# Side-chain changes in a nanobody designed against a Microcystis pentapeptide repeat protein

Target, a pentapeptide repeat family protein from Microcystis (possibly a single domain): MREADLSEAILWGADLSQVDFYRACLRDADLSGANLIEANLEATYLTKAVLNGVNLNSANLQQAVLIDTDFRSTSDQRTDLGKTNFCGADLNYANLSGSLLYRANFADCRLCLVNFRASPERDGFITDLTGASFRGADLSYADLRGAILEDVDLTDADLTWTLF

Starting binder, a 121-residue nanobody: QVQLVESGGGLVQAGGSLRLSCAASGYTSGLLVEGWFRQAPGKEREGVAAMDLRRGNLLYADSVKGRFTISRDKGKNTVYLQMDSLKPEDTATYYCAADVLGERRRSGRHWGQGTQVTVSS

Predicted structure:
Amino acid sequence: MREADLSEAILWGADLSQVDFYRACLRDADLSGANLIEANLEATYLTKAVLNGVNLNSANLQQAVLIDTDFRSTSDQRTDLGKTNFCGADLNYANLSGSLLYRANFADCRLCLVNFRASPERDGFITDLTGASFRGADLSYADLRGAILEDVDLTDADLTWTLF
Amino acid sequence: QVQLVESGGGLVQAGGSLRLSCAASGYTSGLLVEGWFRQAPGKEREGVAAMDLRRGNLLYADSVKGRFTISRDKGKNTVYLQMDSLKPEDTATYYCAADVLGERRRSGRHWGQGTQVTVSS
């Protein structure tokens, strides 16, 4: 599915493990609950996509465009972004509140106005960034209040107006 | 190239008011955030107020809530900081900043030259 145009596609709960979406367009797509474990989403266009409750564990999202993308958990399924590689991606305005992000790689990402705030709507859904790297990332205006920040690497990150 | 033109700083007595202006130009994509930062002598630069231009959210430092108001004239691409009930601790150099959508640089923030605000007791 490299370079496929899947704009506005409805892919609820789809089994897309290890799918190759290199440079695919998924703008405004709804992938809620999808299994994307180990998927290749390098350089994908996911602006305004809905990824509620998605499993992207160990997926490659390097250089992806994730502006306004919604990663919030559903009542049935917590969003799993563990070990996901976002290096160089643009996540401005993305909502990752309440997601599991252990060892996620956000190096060199644009994360302006990103929401990592713990989700009070999902009791116990505390955003978990344990071991994540933000090396060189732009976290200006990001909201990390209530998130678990154990062993997080913030080397060279832009923390202007970042909320903790 | 993005340019930020600041005005409105000066000397004012405690309890007084000032209005700062910042006009932005020189970009081809929309602004994400416009805001104001300040740096007092011997202190680190801190955020004062910002406007998320896409979602309409307003951000204020706790120390200025209820006294300062950020606003924008969309037709002039100008952001304002209305500063009321000024205190001596508000004395600082105030910088306009703009974050620009689509920049691939690590930070897409651009700064004005700064304007001095001095609040006498």

The site lay on target loops and combined charged residues (K48, D68, R110, D138, D158), aromatic rings (Y93, Y141, W161), other nonpolar groups (I67, C112, L113) and small polar ones (N92, S140, T160). Numbering is sequential along each chain and follows no antibody scheme. All structures and binding outcomes are predictions from modelled interfaces, not measurements.

Each round altered the baseline, meaning the best design up to that point. The first baseline was the starting nanobody, which could not be placed reliably on the target.

## 1. D52->Y, R55->I, L59->Y and G108->K

With D52->Y, R55->I and L59->Y in CDR2 and G108->K in CDR3, the binder's predicted hold on the target loosened. The changes traded charges in CDR2 for a more hydrophobic, aromatic surface and added a positive charge to CDR3. Neither design had a dependable binding mode, so contacts could not explain the loss. The baseline stayed.

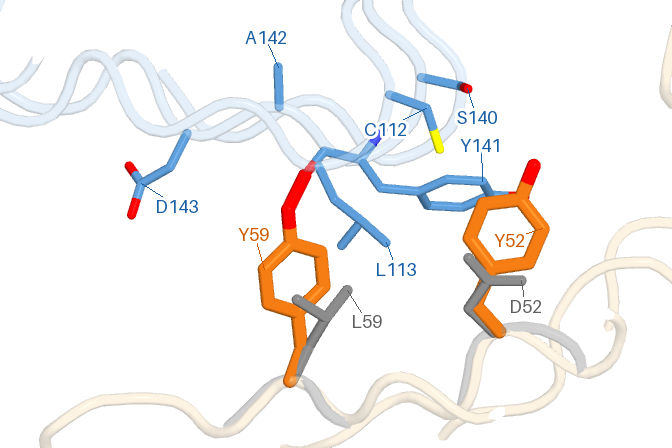
D52->Y and L59->Y near target L113 and Y141, with old side chains gray, new ones orange and target residues blue. Each close-up shows one of several predicted models, with close polar atoms joined by dashes; the discussion ignores those that don't recur across predictions.

## 2. R106->M

R106->M in CDR3 probably left the binder attached more tightly, according to the prediction. The nanobody now settled into a defined position, although M106 made no consistent contact with the target. Removing a positive charge may have helped indirectly, by altering how the loop lay. This variant became the baseline.

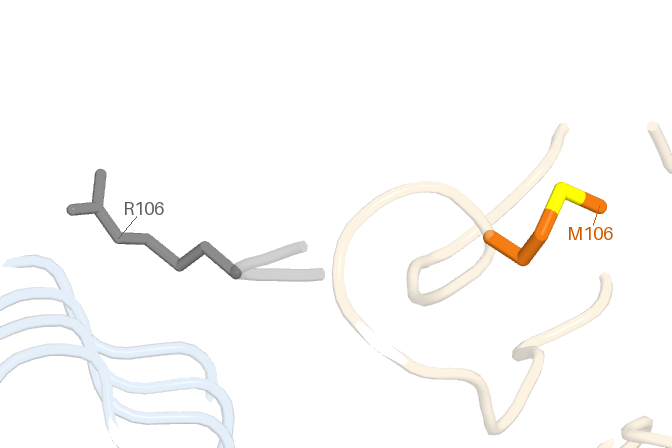
R106->M in the superposed binders, with no target residue close enough to be drawn.

## 3. G102->S, R104->F, G108->R and R109->W

What the CDR3 changes G102->S, R104->F, G108->R and R109->W did was sharply reduce predicted binding. In the baseline, binder G102 grazed target I67 and D90, binder R104 grazed target Y45, and G108 had no lasting partner. Binder R109 did more, forming a hydrogen bond to target S140 and a salt bridge with D158. The variant could not be placed reliably, and the loss could not be assigned to any one change. It was discarded.

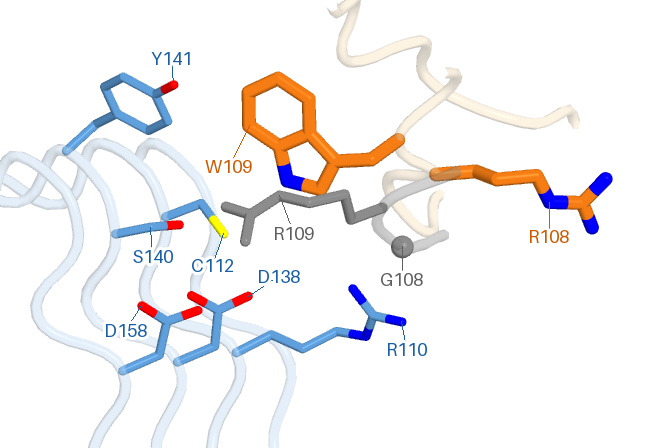
R109->W and G108->R near target R110, D138, S140, Y141 and D158.

## 4. R109->W

R109->W alone gave a much worse predicted binder, again without a dependable binding mode. Tryptophan cannot replace arginine's charge pairing with target D158, and the bond to target S140 was no longer assured. This baseline apparently relied on that polar anchor, whose removal would have sufficed for a loss like that of round 3. R109 was retained.

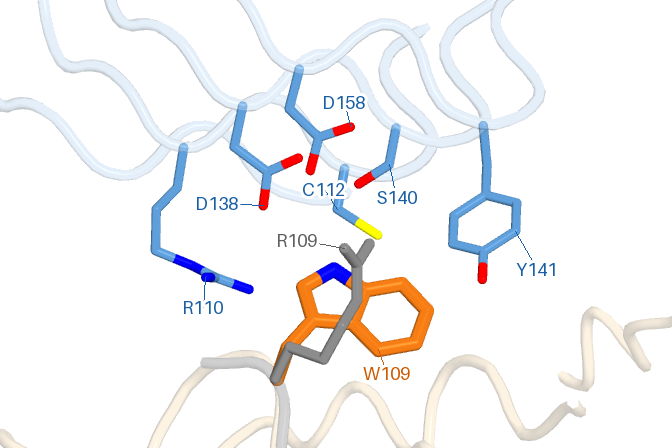
R109->W laid onto the baseline pose, near target S140, Y141 and D158.

## 5. D99->H, E103->P and S107->E

With D99->H, E103->P and S107->E in CDR3, the predicted hold was essentially unchanged, and the baseline stayed. The binder shifted on the target. Binder D99 had rested against target C112, whereas H99 also reached Y141 and hydrogen-bonded to D138 and S140. Binder R105 gained contact with target D90, and the M106 backbone bonded to target D90 and R110.

Against this, binder E107 only brushed target R110, where S107 had hydrogen-bonded to D90 and N92. Binder P103 lost the glutamate's light contact with target T47 and V65, and binder L101 left target I67. Gains and losses appeared to cancel.

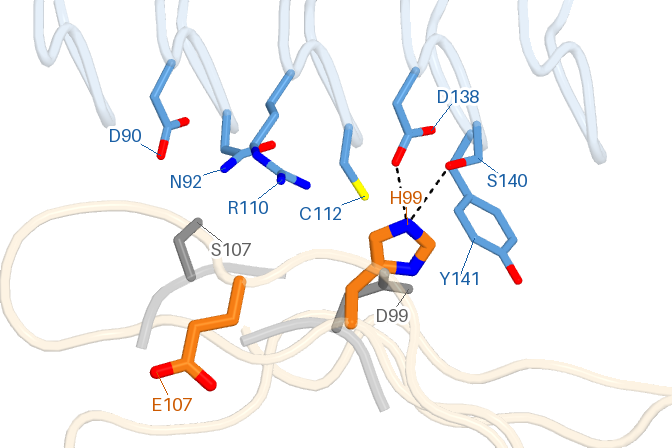
D99->H and S107->E among target D90, N92, R110, C112, D138, S140 and Y141.

## 6. G108->S

G108->S probably weakened binding, as modelled. The CDR3 glycine had made no consistent target contact, yet the serine variant had no reliable placement. Serine may have restricted the backbone while being too short to earn a compensating contact, but the structures did not establish this. The change was dropped.

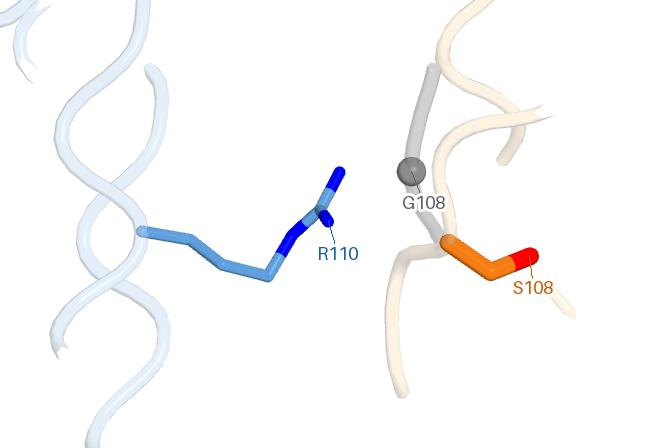
G108->S beside target R110.

## 7. L32->Q, D99->Y and G108->N

The effect of L32->Q in CDR1, with D99->Y and G108->N in CDR3, was to reduce predicted binding. Binder L32 had lain against target Y93 and binder D99 against target C112, while G108 had no regular partner. The variant's position was uncertain. A polar glutamine may suit the tyrosine ring less well than leucine, but the added bulk at binder positions 99 and 108 could equally have been responsible. None of the changes was kept.

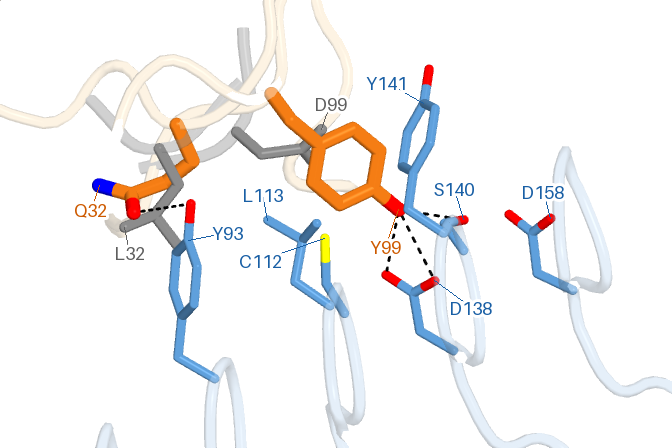
D99->Y and L32->Q near target Y93, C112, L113 and Y141.

## 8. D99->H

D99->H alone produced a better predicted binder and became the baseline. Histidine kept the contact with target C112 and added one with Y141. Its ring offered more surface than aspartate and removed a negative charge near target D138, both plausible advantages. Elsewhere, binder A50 met target W161, binder R54 hydrogen-bonded to target Y93, and the binder R104 backbone bonded to target R110. The result suggested that the accompanying changes in round 5 had offset the histidine's benefit.

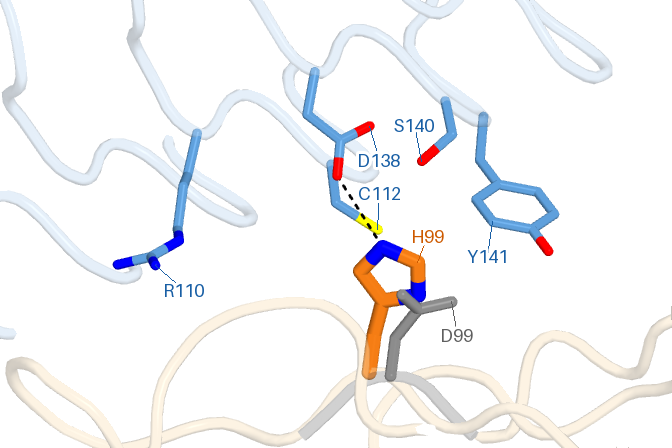
D99->H near target C112, D138, S140 and Y141.

## 9. D52->F

With D52->F in CDR2, the predicted hold loosened greatly. The aspartate had made only slight contact with target L113, and the phenylalanine variant could not be positioned with confidence. Although a hydrophobic ring might seem to suit a neighbouring leucine, there was probably too little room for it, a reading also consistent with the tyrosine in round 1. D52 was retained.

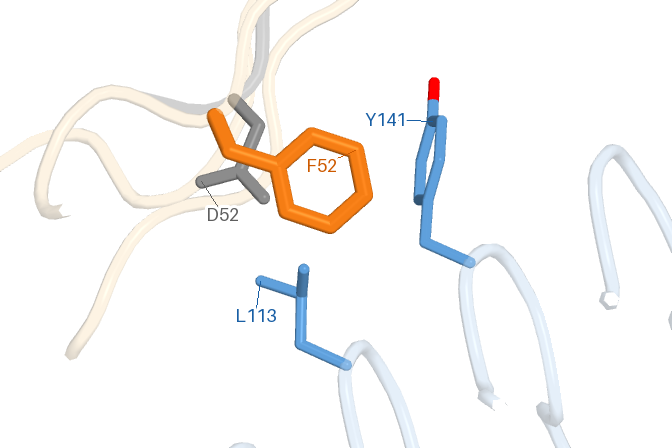
D52->F near target L113 and Y141.

## 10. V100->T, L101->S, G108->R and R109->W

Together, V100->T, L101->S, G108->R and R109->W in CDR3 were predicted to tighten binding, and all were carried forward. The binder shifted. W109 gave up the arginine's bonds to target S140 and D158, instead lying against Y141 and T160 and making its own hydrogen bond to D158. Binder G108 had only skimmed target N92, whereas R108 formed a salt bridge with D138 and lay along R110 despite their like charges. Binder S101 lost the leucine's contact with target I67, and position 100 still had no regular partner.

Binder L32 gained target C112, while binder D52 hydrogen-bonded to target Y93 and settled against L113. Lost were the binder R54 bond to target Y93, the binder L59 contact with target Y141, and the binder E103 salt bridge with target R27.

W109 had been unfavorable alone in round 4 and in a set with R108 in round 3. Its value therefore seemed to depend on the surrounding loop, which now included H99, T100 and S101.

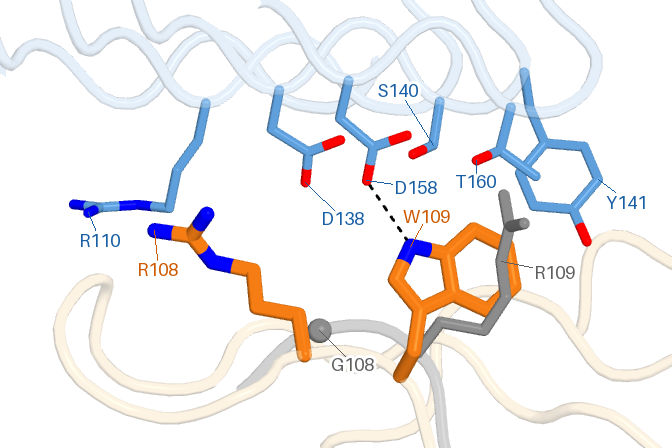
R109->W and G108->R in the superposed binders, near target R110, D138, Y141, D158 and T160.

## 11. S107->E

What S107->E did was boost predicted binding, giving a new baseline. Neither residue at this CDR3 position touched the target consistently, so unlike in round 5 there were no serine bonds to the target to lose. Binder R54 gained contact with target D68, and binder R108 exchanged its salt bridge with target D138 for close packing. The benefit was presumably indirect, and the contacts did not clearly explain it.

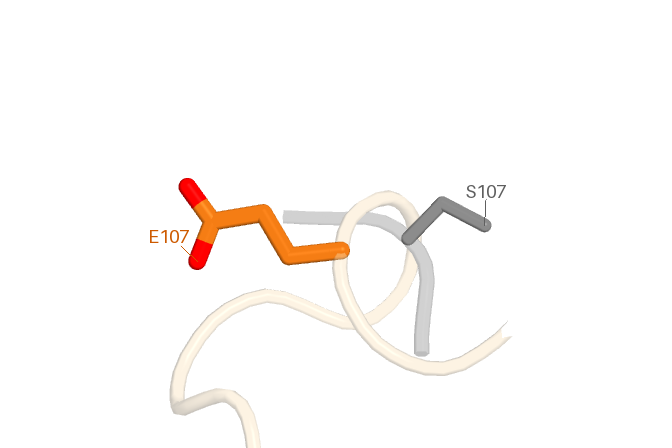
S107->E, with no target residue close enough to be drawn.

## 12. R108->A

R108->A yielded a worse predicted binder and was dropped. The arginine had stretched along target R110 and D138, while alanine only just reached D138. The backbone hydrogen bond from binder S101 to target R110 also disappeared. In this loop, the long side chain's contacts seemed to outweigh any repulsion between the arginines.

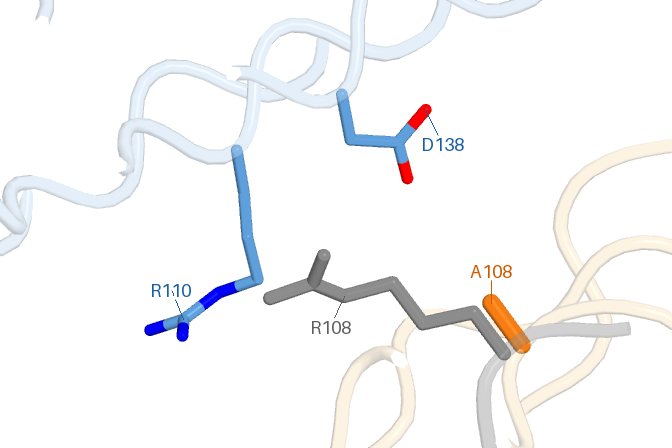
R108->A beside target R110 and D138.

## 13. L32->Y, V33->N, D52->F and G102->S

With L32->Y and V33->N in CDR1, D52->F in CDR2 and G102->S in CDR3, the predicted hold loosened greatly, and no reliable placement remained. Binder L32 had fitted against target Y93 and C112, with a backbone bond to Y93. Binder V33 had covered target L113 and Y141, and binder D52 had touched L113 and bonded to Y93. Binder G102 had only grazed target R110.

Larger rings and a polar asparagine probably disturbed this snug, largely hydrophobic patch. D52->F had already been damaging alone, so the cost of the other changes was unresolved. The baseline stayed.

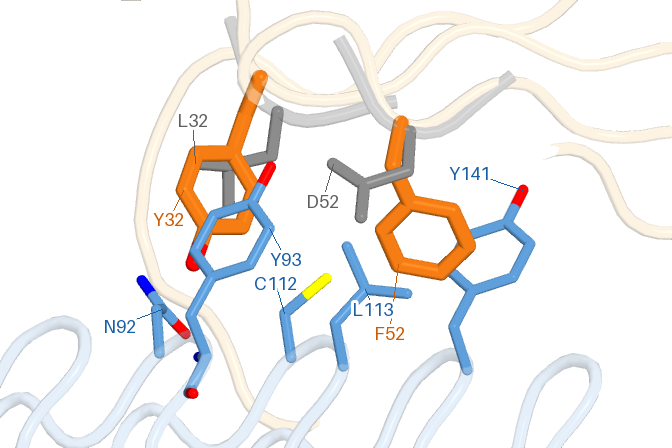
L32->Y and D52->F laid onto the baseline pose, near target Y93, C112, L113 and Y141.

## 14. E103->P

E103->P probably left binding about as tight as before in the model. Glutamate and proline each made only glancing contact with target R110. This CDR3 position apparently needed no charge and tolerated a more rigid backbone. With no clear gain, the change was not adopted.

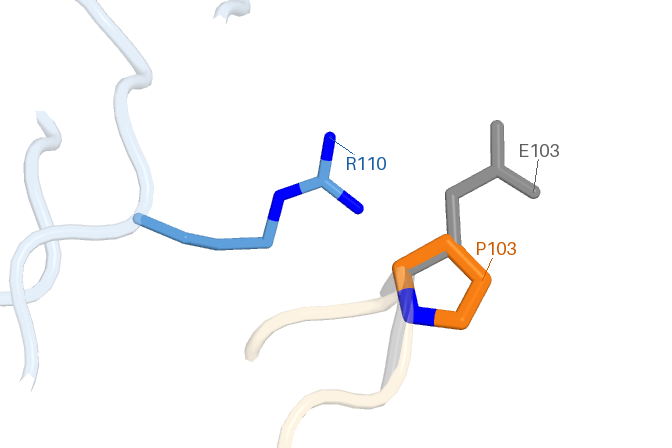
E103->P beside target R110.

## 15. G102->S

G102->S alone cut predicted binding sharply and was rejected. Serine brushed target R110 just as glycine had, but contacts changed elsewhere. Binder H99 lost target Y141, and the binder S101 backbone lost its bond to target R110. New contacts of binder L59 with target Y141, H99 with target S140, and R105 with target D156 did not compensate. In this sequence, the loop may have needed glycine's flexibility to seat its neighbours.

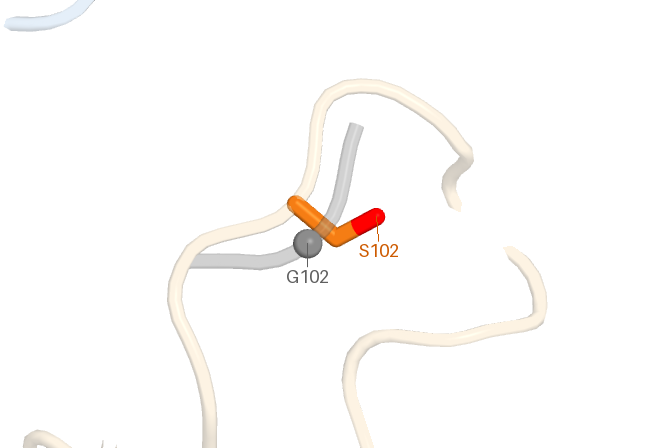
G102->S, with no target residue close enough to be drawn.

## 16. G102->S, E103->P and R105->P

G102->S, E103->P and R105->P together made a better predicted binder, and all were kept. Binder positions 102 and 103 still only skimmed target R110. Binder R105 had touched target G136 and hydrogen-bonded to the backbones of G136 and D156, whereas P105 had no lasting target contact.

These contacts did not explain the gain. The prolines may have held CDR3 in a shape that accommodated serine, and the S101 and H99 contacts lost in round 15 were present here. R105->P was never tried alone, so the credit belonged to the combination.

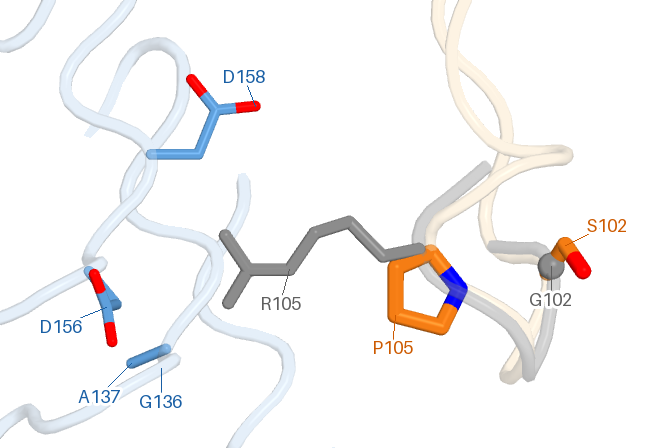
R105->P and G102->S, with target G136, A137, D156 and D158.

## The best design

The round 16 variant was the best overall, with far stronger predicted binding than the start and a confidently modelled interface. It carried D99->H, V100->T, L101->S, G102->S, E103->P, R105->P, R106->M, S107->E, G108->R and R109->W, all in CDR3.

Final binder: QVQLVESGGGLVQAGGSLRLSCAASGYTSGLLVEGWFRQAPGKEREGVAAMDLRRGNLLYADSVKGRFTISRDKGKNTVYLQMDSLKPEDTATYYCAAHTSSPRPMERWHWGQGTQVTVSS

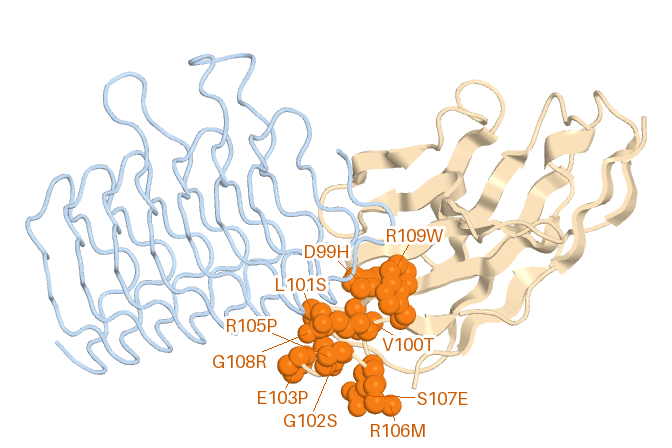
The final complex, with the target pale blue, the binder pale orange and side chains that differ from the start shown as orange spheres.

## What the predictions favor

The predictions favored compact side chains over target Y93, C112, L113 and Y141: hydrophobic L32 and V33 on the binder, with a small, polar D52 bonding to Y93. Binder F37, A50 and L59 supplied nonpolar surface around target W161, and binder R54 and R55 formed salt bridges with target D68. Of these positions, only 52 was tested alone, so support for the others rested mainly on modelled contacts.

In CDR3, the models preferred a compact polar ring at position 99, where histidine met target C112, S140 and Y141 and bonded to D138. They favored a long arginine at 108, lying along target R110 and D138, and a loop shape that let the S101 backbone bond to R110. Position 109 needed a polar link to target D158, supplied by arginine in the earlier loop and by tryptophan, which also covered Y141 and T160, in the remodelled one. M106 and E107 helped without consistently touching the target.

The predictions argued against aromatic bulk at binder position 52 and against serine or alanine at 108. They also warned against moving W109 or S102 into a different loop context, since each was strongly unfavorable alone and appeared in an improved design only alongside other CDR3 changes.